# Recognition of a pathogenicity island protein by an antibody Fv

The target is a pathogenicity island protein: MQAVKEDYNLDEQAQRIGLITGISNEIYYCSISYLSTVYLEYIDNTWTAWRESYIPKLNKRTSYKVIATGSFELVLARLKNYLNYIKRSK

The starting Fv, numbered sequentially along each chain, is: VH: QVQLQQSGPRLVRPSQTLSLTCAISGDSDLSSIYFWSWIRQSPSRGLEWLGRTRVFPFPLNDYAVSVKSRITVNPDTSRNQFTLQLNSVTPEDTALYYCARSRVLAHRHALEYWGQGTLVTVSS VL: QSALTQPASVSGSPGQSITISCTGTSSDIGNFDSVSWYQQHPDKAPKVLLYDVSKRASGVSSRFSGSKSGNTASLTISGLQAEDQADYHCSSFTDDTGYVFGGGTKLTVL

Predicted structure:
Amino acid sequence: MQAVKEDYNLDEQAQRIGLITGISNEIYYCSISYLSTVYLEYIDNTWTAWRESYIPKLNKRTSYKVIATGSFELVLARLKNYLNYIKRSK
Amino acid sequence: QVQLQQSGPRLVRPSQTLSLTCAISGDSDLSSIYFWSWIRQSPSRGLEWLGRTRVFPFPLNDYAVSVKSRITVNPDTSRNQFTLQLNSVTPEDTALYYCARSRVLAHRHALEYWGQGTLVTVSS
Amino acid sequence: QSALTQPASVSGSPGQSITISCTGTSSDIGNFDSVSWYQQHPDKAPKVLLYDVSKRASGVSSRFSGSKSGNTASLTISGLQAEDQADYHCSSFTDDTGYVFGGGTKLTVL
Repeated sequence: MQAVKEDYNLDEQAQRIGLITGISNEIYYCSISYLSTVYLEYIDNTWTAWRESYIPKLNKRTSYKVIATGSFELVLARLKNYLNYIKRSK
Repeated sequence: QVQLQQSGPRLVRPSQTLSLTCAISGDSDLSSIYFWSWIRQSPSRGLEWLGRTRVFPFPLNDYAVSVKSRITVNPDTSRNQFTLQLNSVTPEDTALYYCARSRVLAHRHALEYWGQGTLVTVSS
Repeated sequence: QSALTQPASVSGSPGQSITISCTGTSSDIGNFDSVSWYQQHPDKAPKVLLYDVSKRASGVSSRFSGSKSGNTASLTISGLQAEDQADYHCSSFTDDTGYVFGGGTKLTVL
């Protein structure tokens, strides 16, 4: 039984769940609303999925939330689930 | 590796606009997802962050309250550079000016790469 | 408009450990984990040492460590070496203020 071949292109894997390549192999992102963006970012040998939101002038505050941290495979799966959850809640 | 190379006038008269340029080279550019900041340093005030810009995923400018009414940071993706404009300068704006890059991740704000610095003197 | 407070100077002998403090308020240090530390040699730009209170930047020696308790962050340098003689700056970031910096600490290695 041959091992499943690792996907050598992280960009393609991210693209499959709807992410846009910001920096190949380092950061991917997509808009989830006008003021909110999710990111999948490689930093310090770890992948992190996180979300930021911008709040209009009166309550000017950037909302920040970590969705998952770990290996690319783990974090991509968690982010996929998060994005699906967001879709269903609308 | 990324390099940040600064340029601009070193002498500016009071009431004029201070304009500095930071050119980006190496493994990243303005279309990459980073924040690009201006910081200054003087003996009386130490290090003082002035503002930052981000181009992707959407334009964002963020300015220090102390200079918000006078400052503009402009990205220029076609030339892979960004500029500082500080209006109506006074001698208190005399400082060593730096540009710097930081990551997009909201809680990771370290200014990781810095330009070489430009000493700007504001005097008659 | 909070300023972070650092001692103006500290000194130590080669091989010793020293600690530089950085004190703010709950609104800049206490409620946030965005403290960074920078080393600056004369006529050079600052260089990041630590971020997120205690995480070392790439290539930074394990002799540099950071911690936070309440509204005070600390940089500890163990095994002092002559090249550690420099200015050290702390900073914090908040969504309300952006970056705020301490006044800087001059470290002298005797």

All structures and outcomes here come from computed predictions, not from measurements of binding.

## CDR-H3 and the target's strands

The first mutant carries VH L105S and A106F. In the starting design, the leucine lies against target I43 and W50, and the alanine against target Y64. Predicted binding is much stronger, and this mutant becomes the reference, the design on which further changes are made and judged. The serine and the phenylalanine backbone both hydrogen-bond to target E41, while the ring meets target W50, Y64 and V66. Polar anchoring beside a better-covered hydrophobic patch probably explains the gain, though neither change can be credited alone.

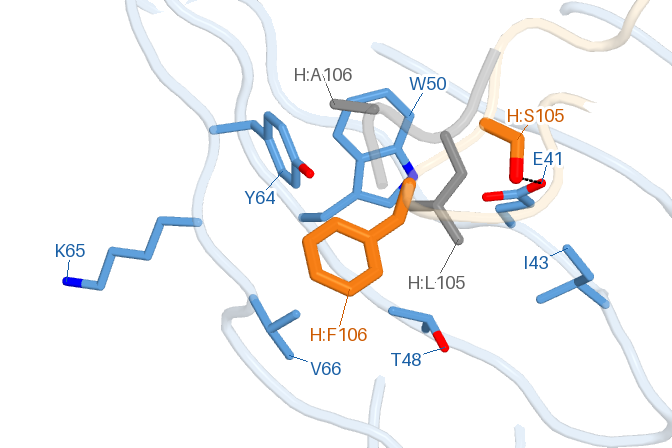
VH L105S and A106F near target E41, W50, Y64 and V66, with old side chains gray, new ones orange and target residues blue. The close-ups each come from a single predicted structure, whose polar contacts are dashed; the text counts only contacts that most of the models share.

## The VH loops and their VL neighbors

VH R54K and R108N replace two arginines. The first hydrogen-bonds to target Y39 and pairs with target E52; the second touches target I43 and pairs with target D44. Predicted affinity is far lower. Lysine keeps only the salt bridge, asparagine keeps only the packing, and VL Y51 loses its hydrogen bond to target D44. The thinner polar network is the likely cause.

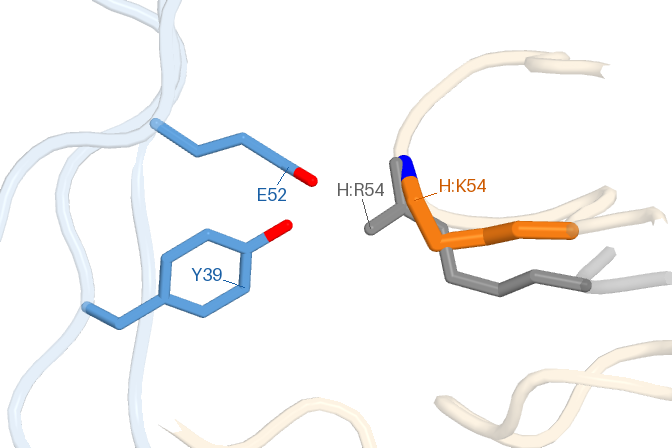
VH R54K beside target Y39 and E52.

VH I33Y alters a residue resting on target G22, I27 and Y29, and VH L60V one resting on target Y54. This mutant is predicted to bind much worse. Both new residues keep those partners, but VH Y34 leaves target I23 and the VH F106 backbone loses its bond to target E41. The bulkier tyrosine may displace its neighbors.

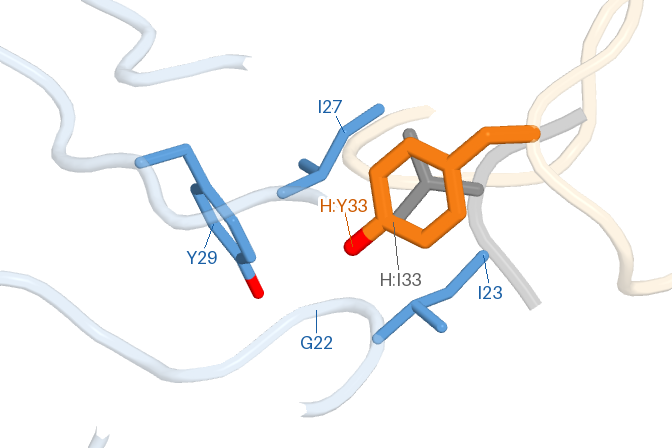
VH I33Y among target G22, I23, I27 and Y29.

VH I33H revisits that site, together with VH F106I, at the target W50, Y64 and V66 patch, and VL D95W, where aspartate touches target Y64 and pairs with target R61. Predicted binding is weaker. Histidine trades target I27 for I23, isoleucine misses target Y64, and tryptophan gives up the salt bridge. Any of these could contribute.

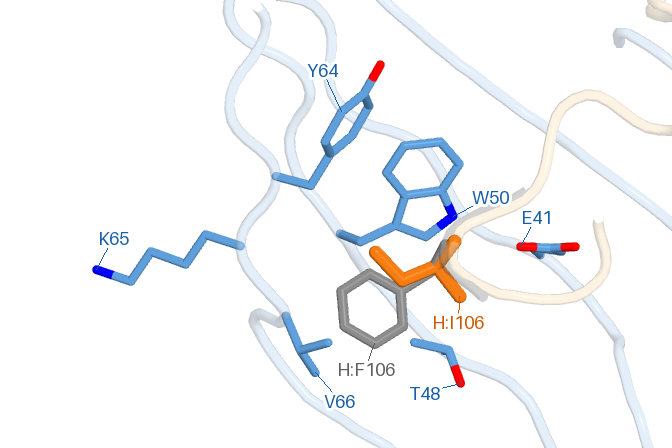
VH F106I facing target E41, W50, Y64 and V66.

The next mutant combines VH F58V and L60I, both at residues touching target Y54, with VH H107R, where histidine touches target I43. Predicted affinity is higher, and all three changes pass into the reference. Valine and isoleucine stay on target Y54, while arginine forms a salt bridge to target D44 as VL K55 loses its own. VH F106 also reaches target I43 and T48. The new charge pair and closer CDR-H3 packing plausibly help, but their shares cannot be separated.

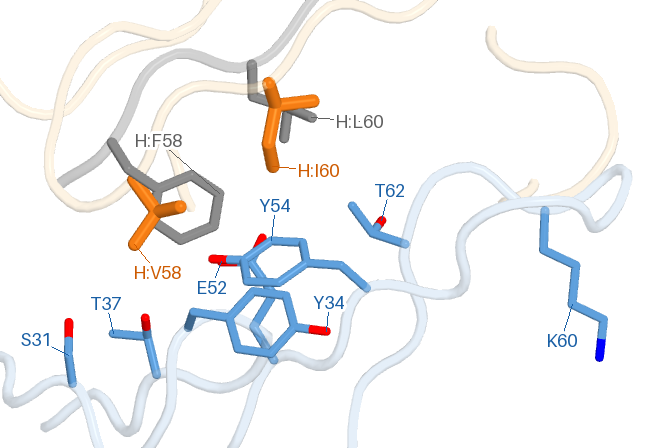
VH F58V and L60I near target Y34, E52 and Y54.

VH S32G changes a residue with no lasting contact, and VH I33V shortens one that now touches target G22 and Y29. Predicted binding is essentially unchanged, so the reference stands. Glycine makes no contact either, and valine covers target G22, I27 and Y29. A compact branched side chain seems sufficient here.

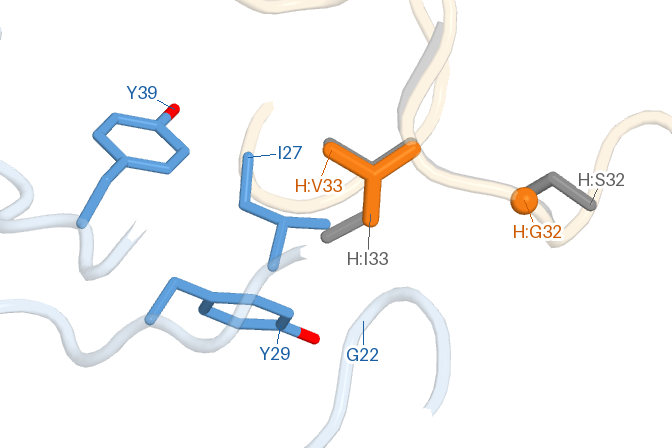
VH S32G and I33V near target G22, I27 and Y29.

Neither residue altered by VH E112D and VL F93E touches the target consistently. The mutant is predicted to bind worse. The new residues also stay clear, yet the Fv shifts: VH R103 switches from target E41 to E26, and VH V104 leaves target W50. The effect appears indirect, perhaps because a charge in place of an aromatic ring disturbs the support for the loops.

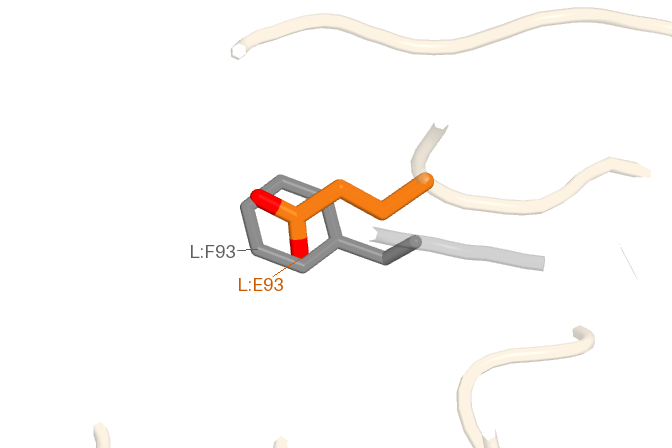
VL F93E, with no target residue close enough to draw.

## CDR-H2 and the interface rim

VH R54L replaces the arginine bonded to target Y39, E52 and Y54. It comes with VH P57D, where proline lies on target Y29 and Y39, and VL D95G, where aspartate hydrogen-bonds to target T62. Predicted affinity is much lower. All three replacements only graze the target. The lost bonds probably matter, as may placing a carboxylate where proline covered aromatic rings.

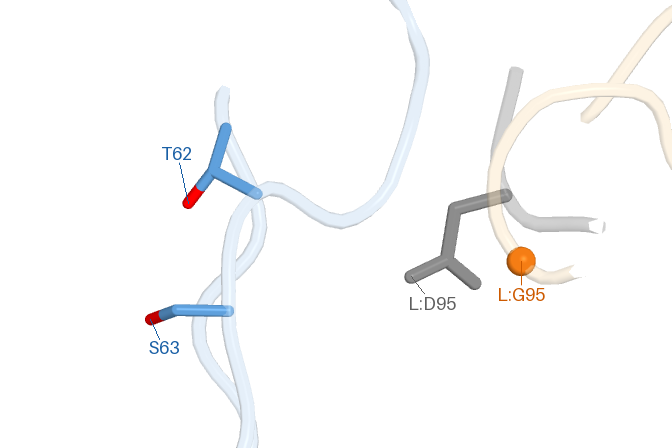
VL D95G beside target T62 and S63.

VH V58I, R103K and A110P change, respectively, a contact with target Y54, a salt bridge with target E41 and a residue without a steady partner. There is no appreciable difference in predicted affinity. Isoleucine moves to target Y34, L35 and S36, and lysine pairs with target E26. These new contacts may offset some lost CDR-H3 packing.

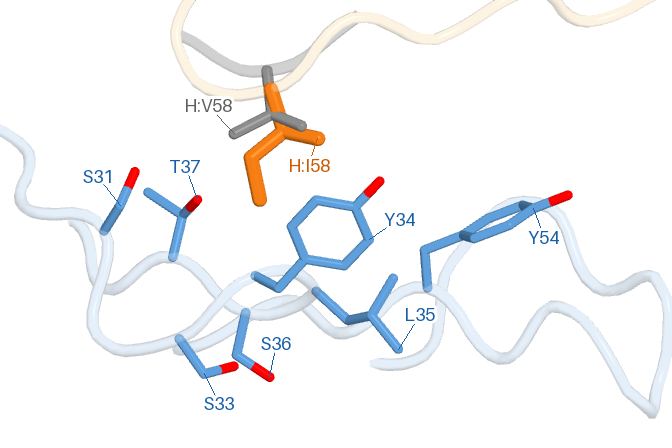
VH V58I near target Y34, L35, S36 and Y54.

Among VL D28N, F32Y and G98P, only the glycine starts within reach of the target, brushing its R61. Predicted binding stays about level. None of the new residues holds a contact, which suggests that these positions contribute little to recognition.

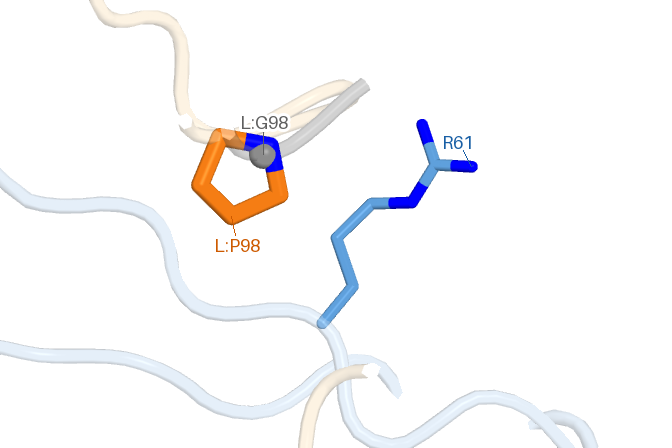
VL G98P near target R61.

## The aromatic patches and the loop around target R61

VH S105H and F106S alter the serine bonded to target E41 and the ring spanning target I43, T48, W50, Y64 and V66. VL D96S accompanies them, at a residue skimming target K60 and R61. The mutant is predicted to bind far worse. Both hydrogen bonds to target E41 survive, but VH S106 covers only target W50 and Y64, and VH R103 loses its salt bridge. Reduced hydrophobic burial and crowding by histidine are both plausible causes.

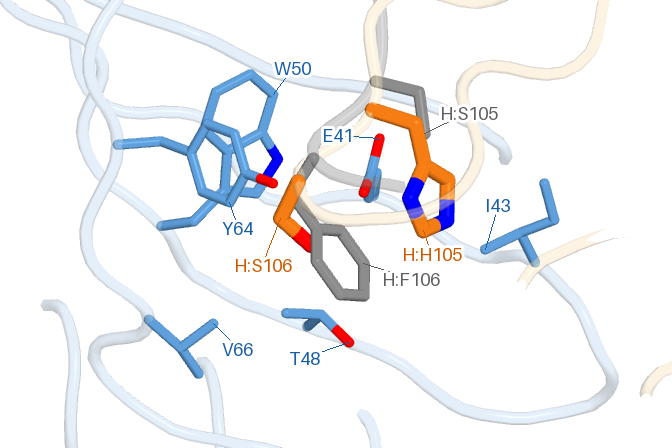
VH S105H and F106S facing target E41, I43, W50 and Y64.

VH R54F, P57W and I60V act on the arginine's bonds to target Y39, E52 and Y54, the proline's contact with target Y29 and Y39, and the isoleucine's with target Y54. Predicted binding is much weaker. Tryptophan finds target Y29 and T37 and valine keeps its partner, but phenylalanine makes only glancing contact. Its ring cannot supply the arginine's polar bonds, a likely source of the loss.

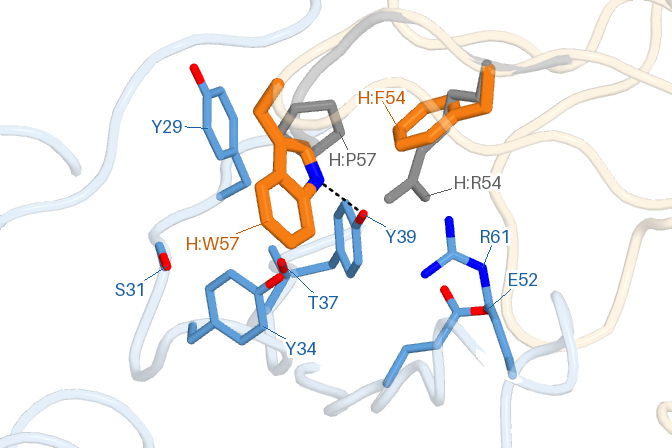
VH R54F and P57W near target Y29, T37, Y39 and E52.

VH I60V, on target Y54, recurs with VL D52T and D95N. The first aspartate sits near the like charge of target D44, and the second hydrogen-bonds to target T62. Predicted affinity is about the same. Valine retains its contact, threonine removes the repulsion, and asparagine only brushes target residues R61 to Y64. The effects may be small or may cancel, and valine looks an unlikely cause of the preceding loss.

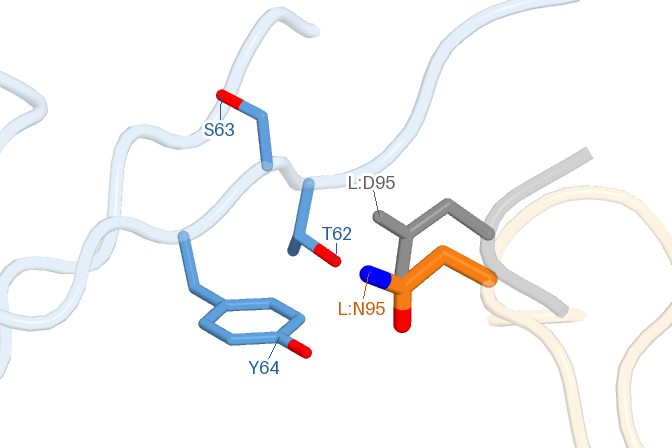
VL D95N beside target T62, S63 and Y64.

VH F35Y and P59R change two residues lacking stable target contacts. The mutant is predicted to bind about as well as the reference. Tyrosine just reaches target R61, and arginine finds no partner. VL D95 gains a salt bridge to target R61 and VL D96 a backbone hydrogen bond to target K60, but extra bonds to this loop apparently add little.

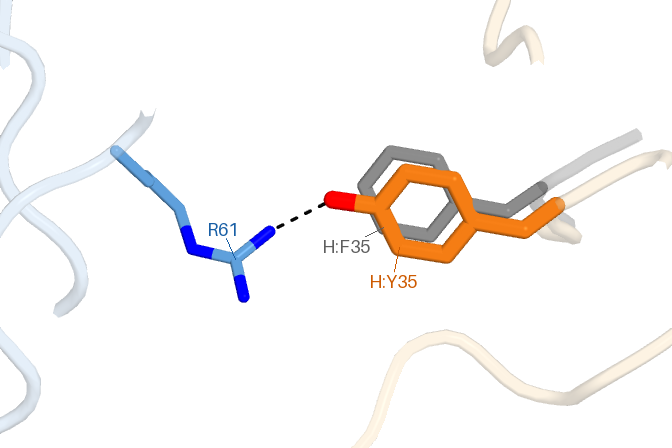
VH F35Y near target R61.

## CDR-H1 and the adjoining loops

VH I33W enlarges the residue on target G22 and Y29, while VL D96H alters the one skimming target K60 and R61. Predicted affinity is far lower. Tryptophan additionally reaches target I23, I27 and Y39, and histidine gains a backbone hydrogen bond to target R61. However, VH Y34, R103 and V104 lose their contacts with target I23, E41 and Y39, respectively. The large ring seems to gain ground at its neighbors' expense.

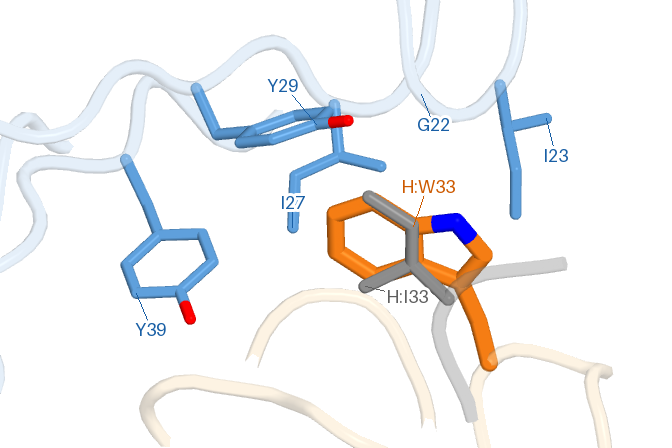
VH I33W among target G22, I23, I27, Y29 and Y39.

Another mutant joins VH Y34F, at the contact with target I23, to VH R54W, at the bonds to target Y39, E52 and Y54, and VL D52S, near target D44. Predicted binding is weaker. Phenylalanine keeps its contact and serine removes the repulsion, but tryptophan merely rests on target Y54. The Fv shifts and VH P57 leaves target Y29 and Y39, consistent with the arginine helping to position CDR-H2.

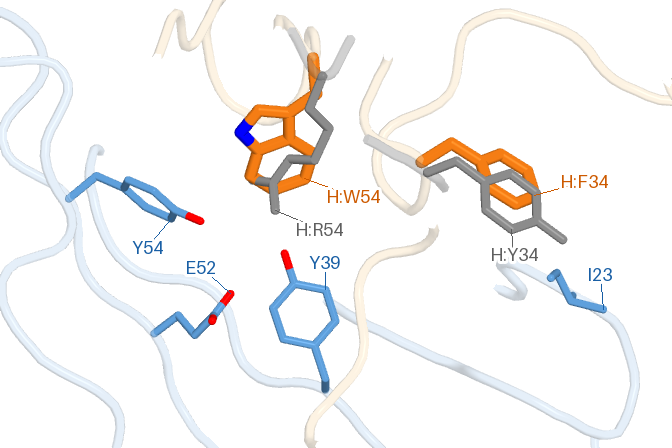
VH Y34F and R54W near target I23, Y39, E52 and Y54.

VH I33F, at the contact with target G22 and Y29, is paired with VH R107G, at the salt bridge to target D44. This combination is predicted to bind much worse. Phenylalanine spreads onto target I27 and Y39, VH Y34 again leaves target I23, and glycine scarcely reaches target I43. Crowding in CDR-H1 and loss of the arginine may both contribute.

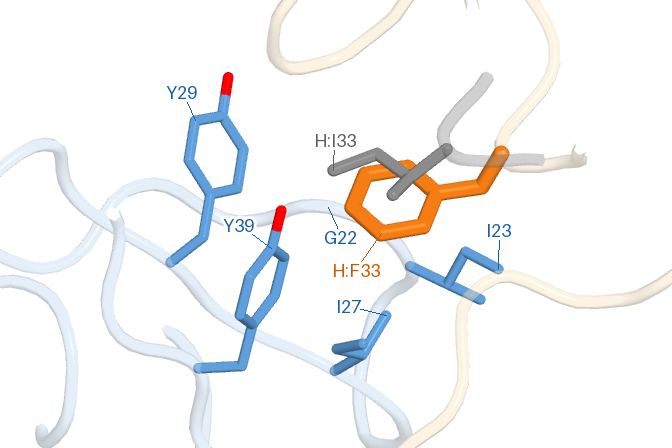
VH I33F among target G22, I23, I27, Y29 and Y39.

## The CDR-H3 tip

VH F106P replaces the ring covering the patch around target W50, at a residue with backbone hydrogen bonds to target E41 and Y64. VL G98P alters the glycine brushing target R61. Predicted affinity is roughly unchanged, and the reference is kept. VH P106 lies against target W50, R61 and Y64 without those bonds, and the Fv settles differently, bringing VH F56 onto target Y29 and VH I60 onto target R61. Proline's rigidity may compensate, but the contacts do not fully explain the tolerance.

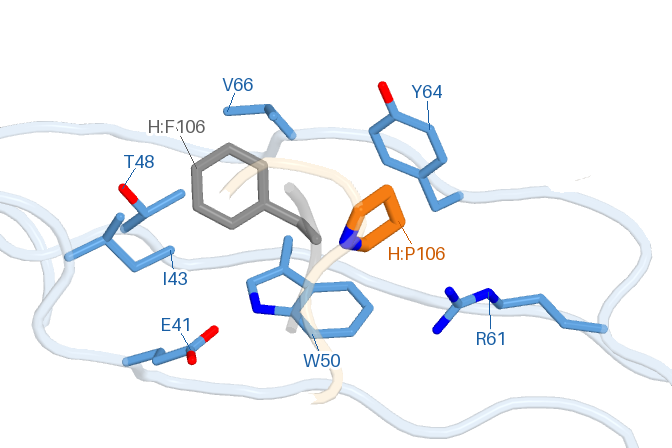
VH F106P facing target E41, W50, R61 and Y64.

## The interface as a whole

The best design overall carries VH F58V, L60I, L105S, A106F and H107R, with VL unchanged. Its interface is modelled with confidence, and its predicted binding is far stronger than that of the starting Fv.

Its sequence is: VH: QVQLQQSGPRLVRPSQTLSLTCAISGDSDLSSIYFWSWIRQSPSRGLEWLGRTRVFPVPINDYAVSVKSRITVNPDTSRNQFTLQLNSVTPEDTALYYCARSRVSFRRHALEYWGQGTLVTVSS VL: QSALTQPASVSGSPGQSITISCTGTSSDIGNFDSVSWYQQHPDKAPKVLLYDVSKRASGVSSRFSGSKSGNTASLTISGLQAEDQADYHCSSFTDDTGYVFGGGTKLTVL

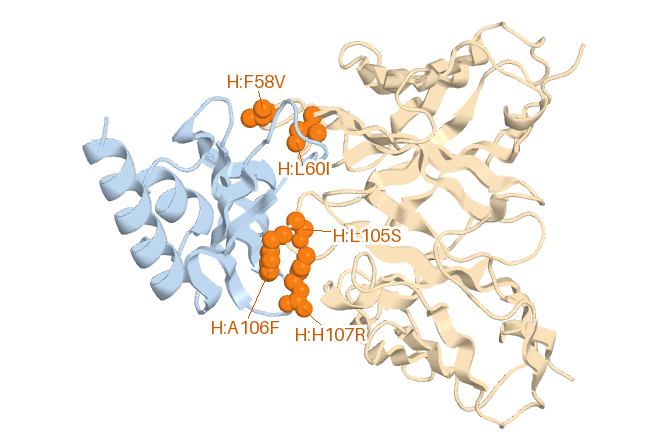
The final complex, with the target pale blue, the binder pale orange and side chains that differ from the start as orange spheres.

The predictions favor a CDR-H3 that combines polar anchoring with hydrophobic cover: a small hydrogen-bonding residue at VH 105 for target E41, phenylalanine at VH 106 over target W50, Y64 and V66, and arginine at VH 107 for target D44. Proline at VH 106 is tolerated in a shifted arrangement, whereas mutants with isoleucine or serine there fare worse.

In CDR-H2, they favor arginine at VH 54, which bonds to target Y39, E52 and Y54 at once. Every mutant replacing it has lower predicted affinity, even with lysine. Proline at VH 57 and aliphatic residues at VH 58 and 60 suit the nearby target tyrosines. In CDR-H1, VH 33 is best kept compact, as isoleucine or valine.

They disfavor aromatic rings at VH 33 and possibly a charge at VL 93, while several other rim positions accept changes without benefit. Because every mutant combines changes, these preferences are inferences, firmest where a pattern recurs, as at VH 33 and 54.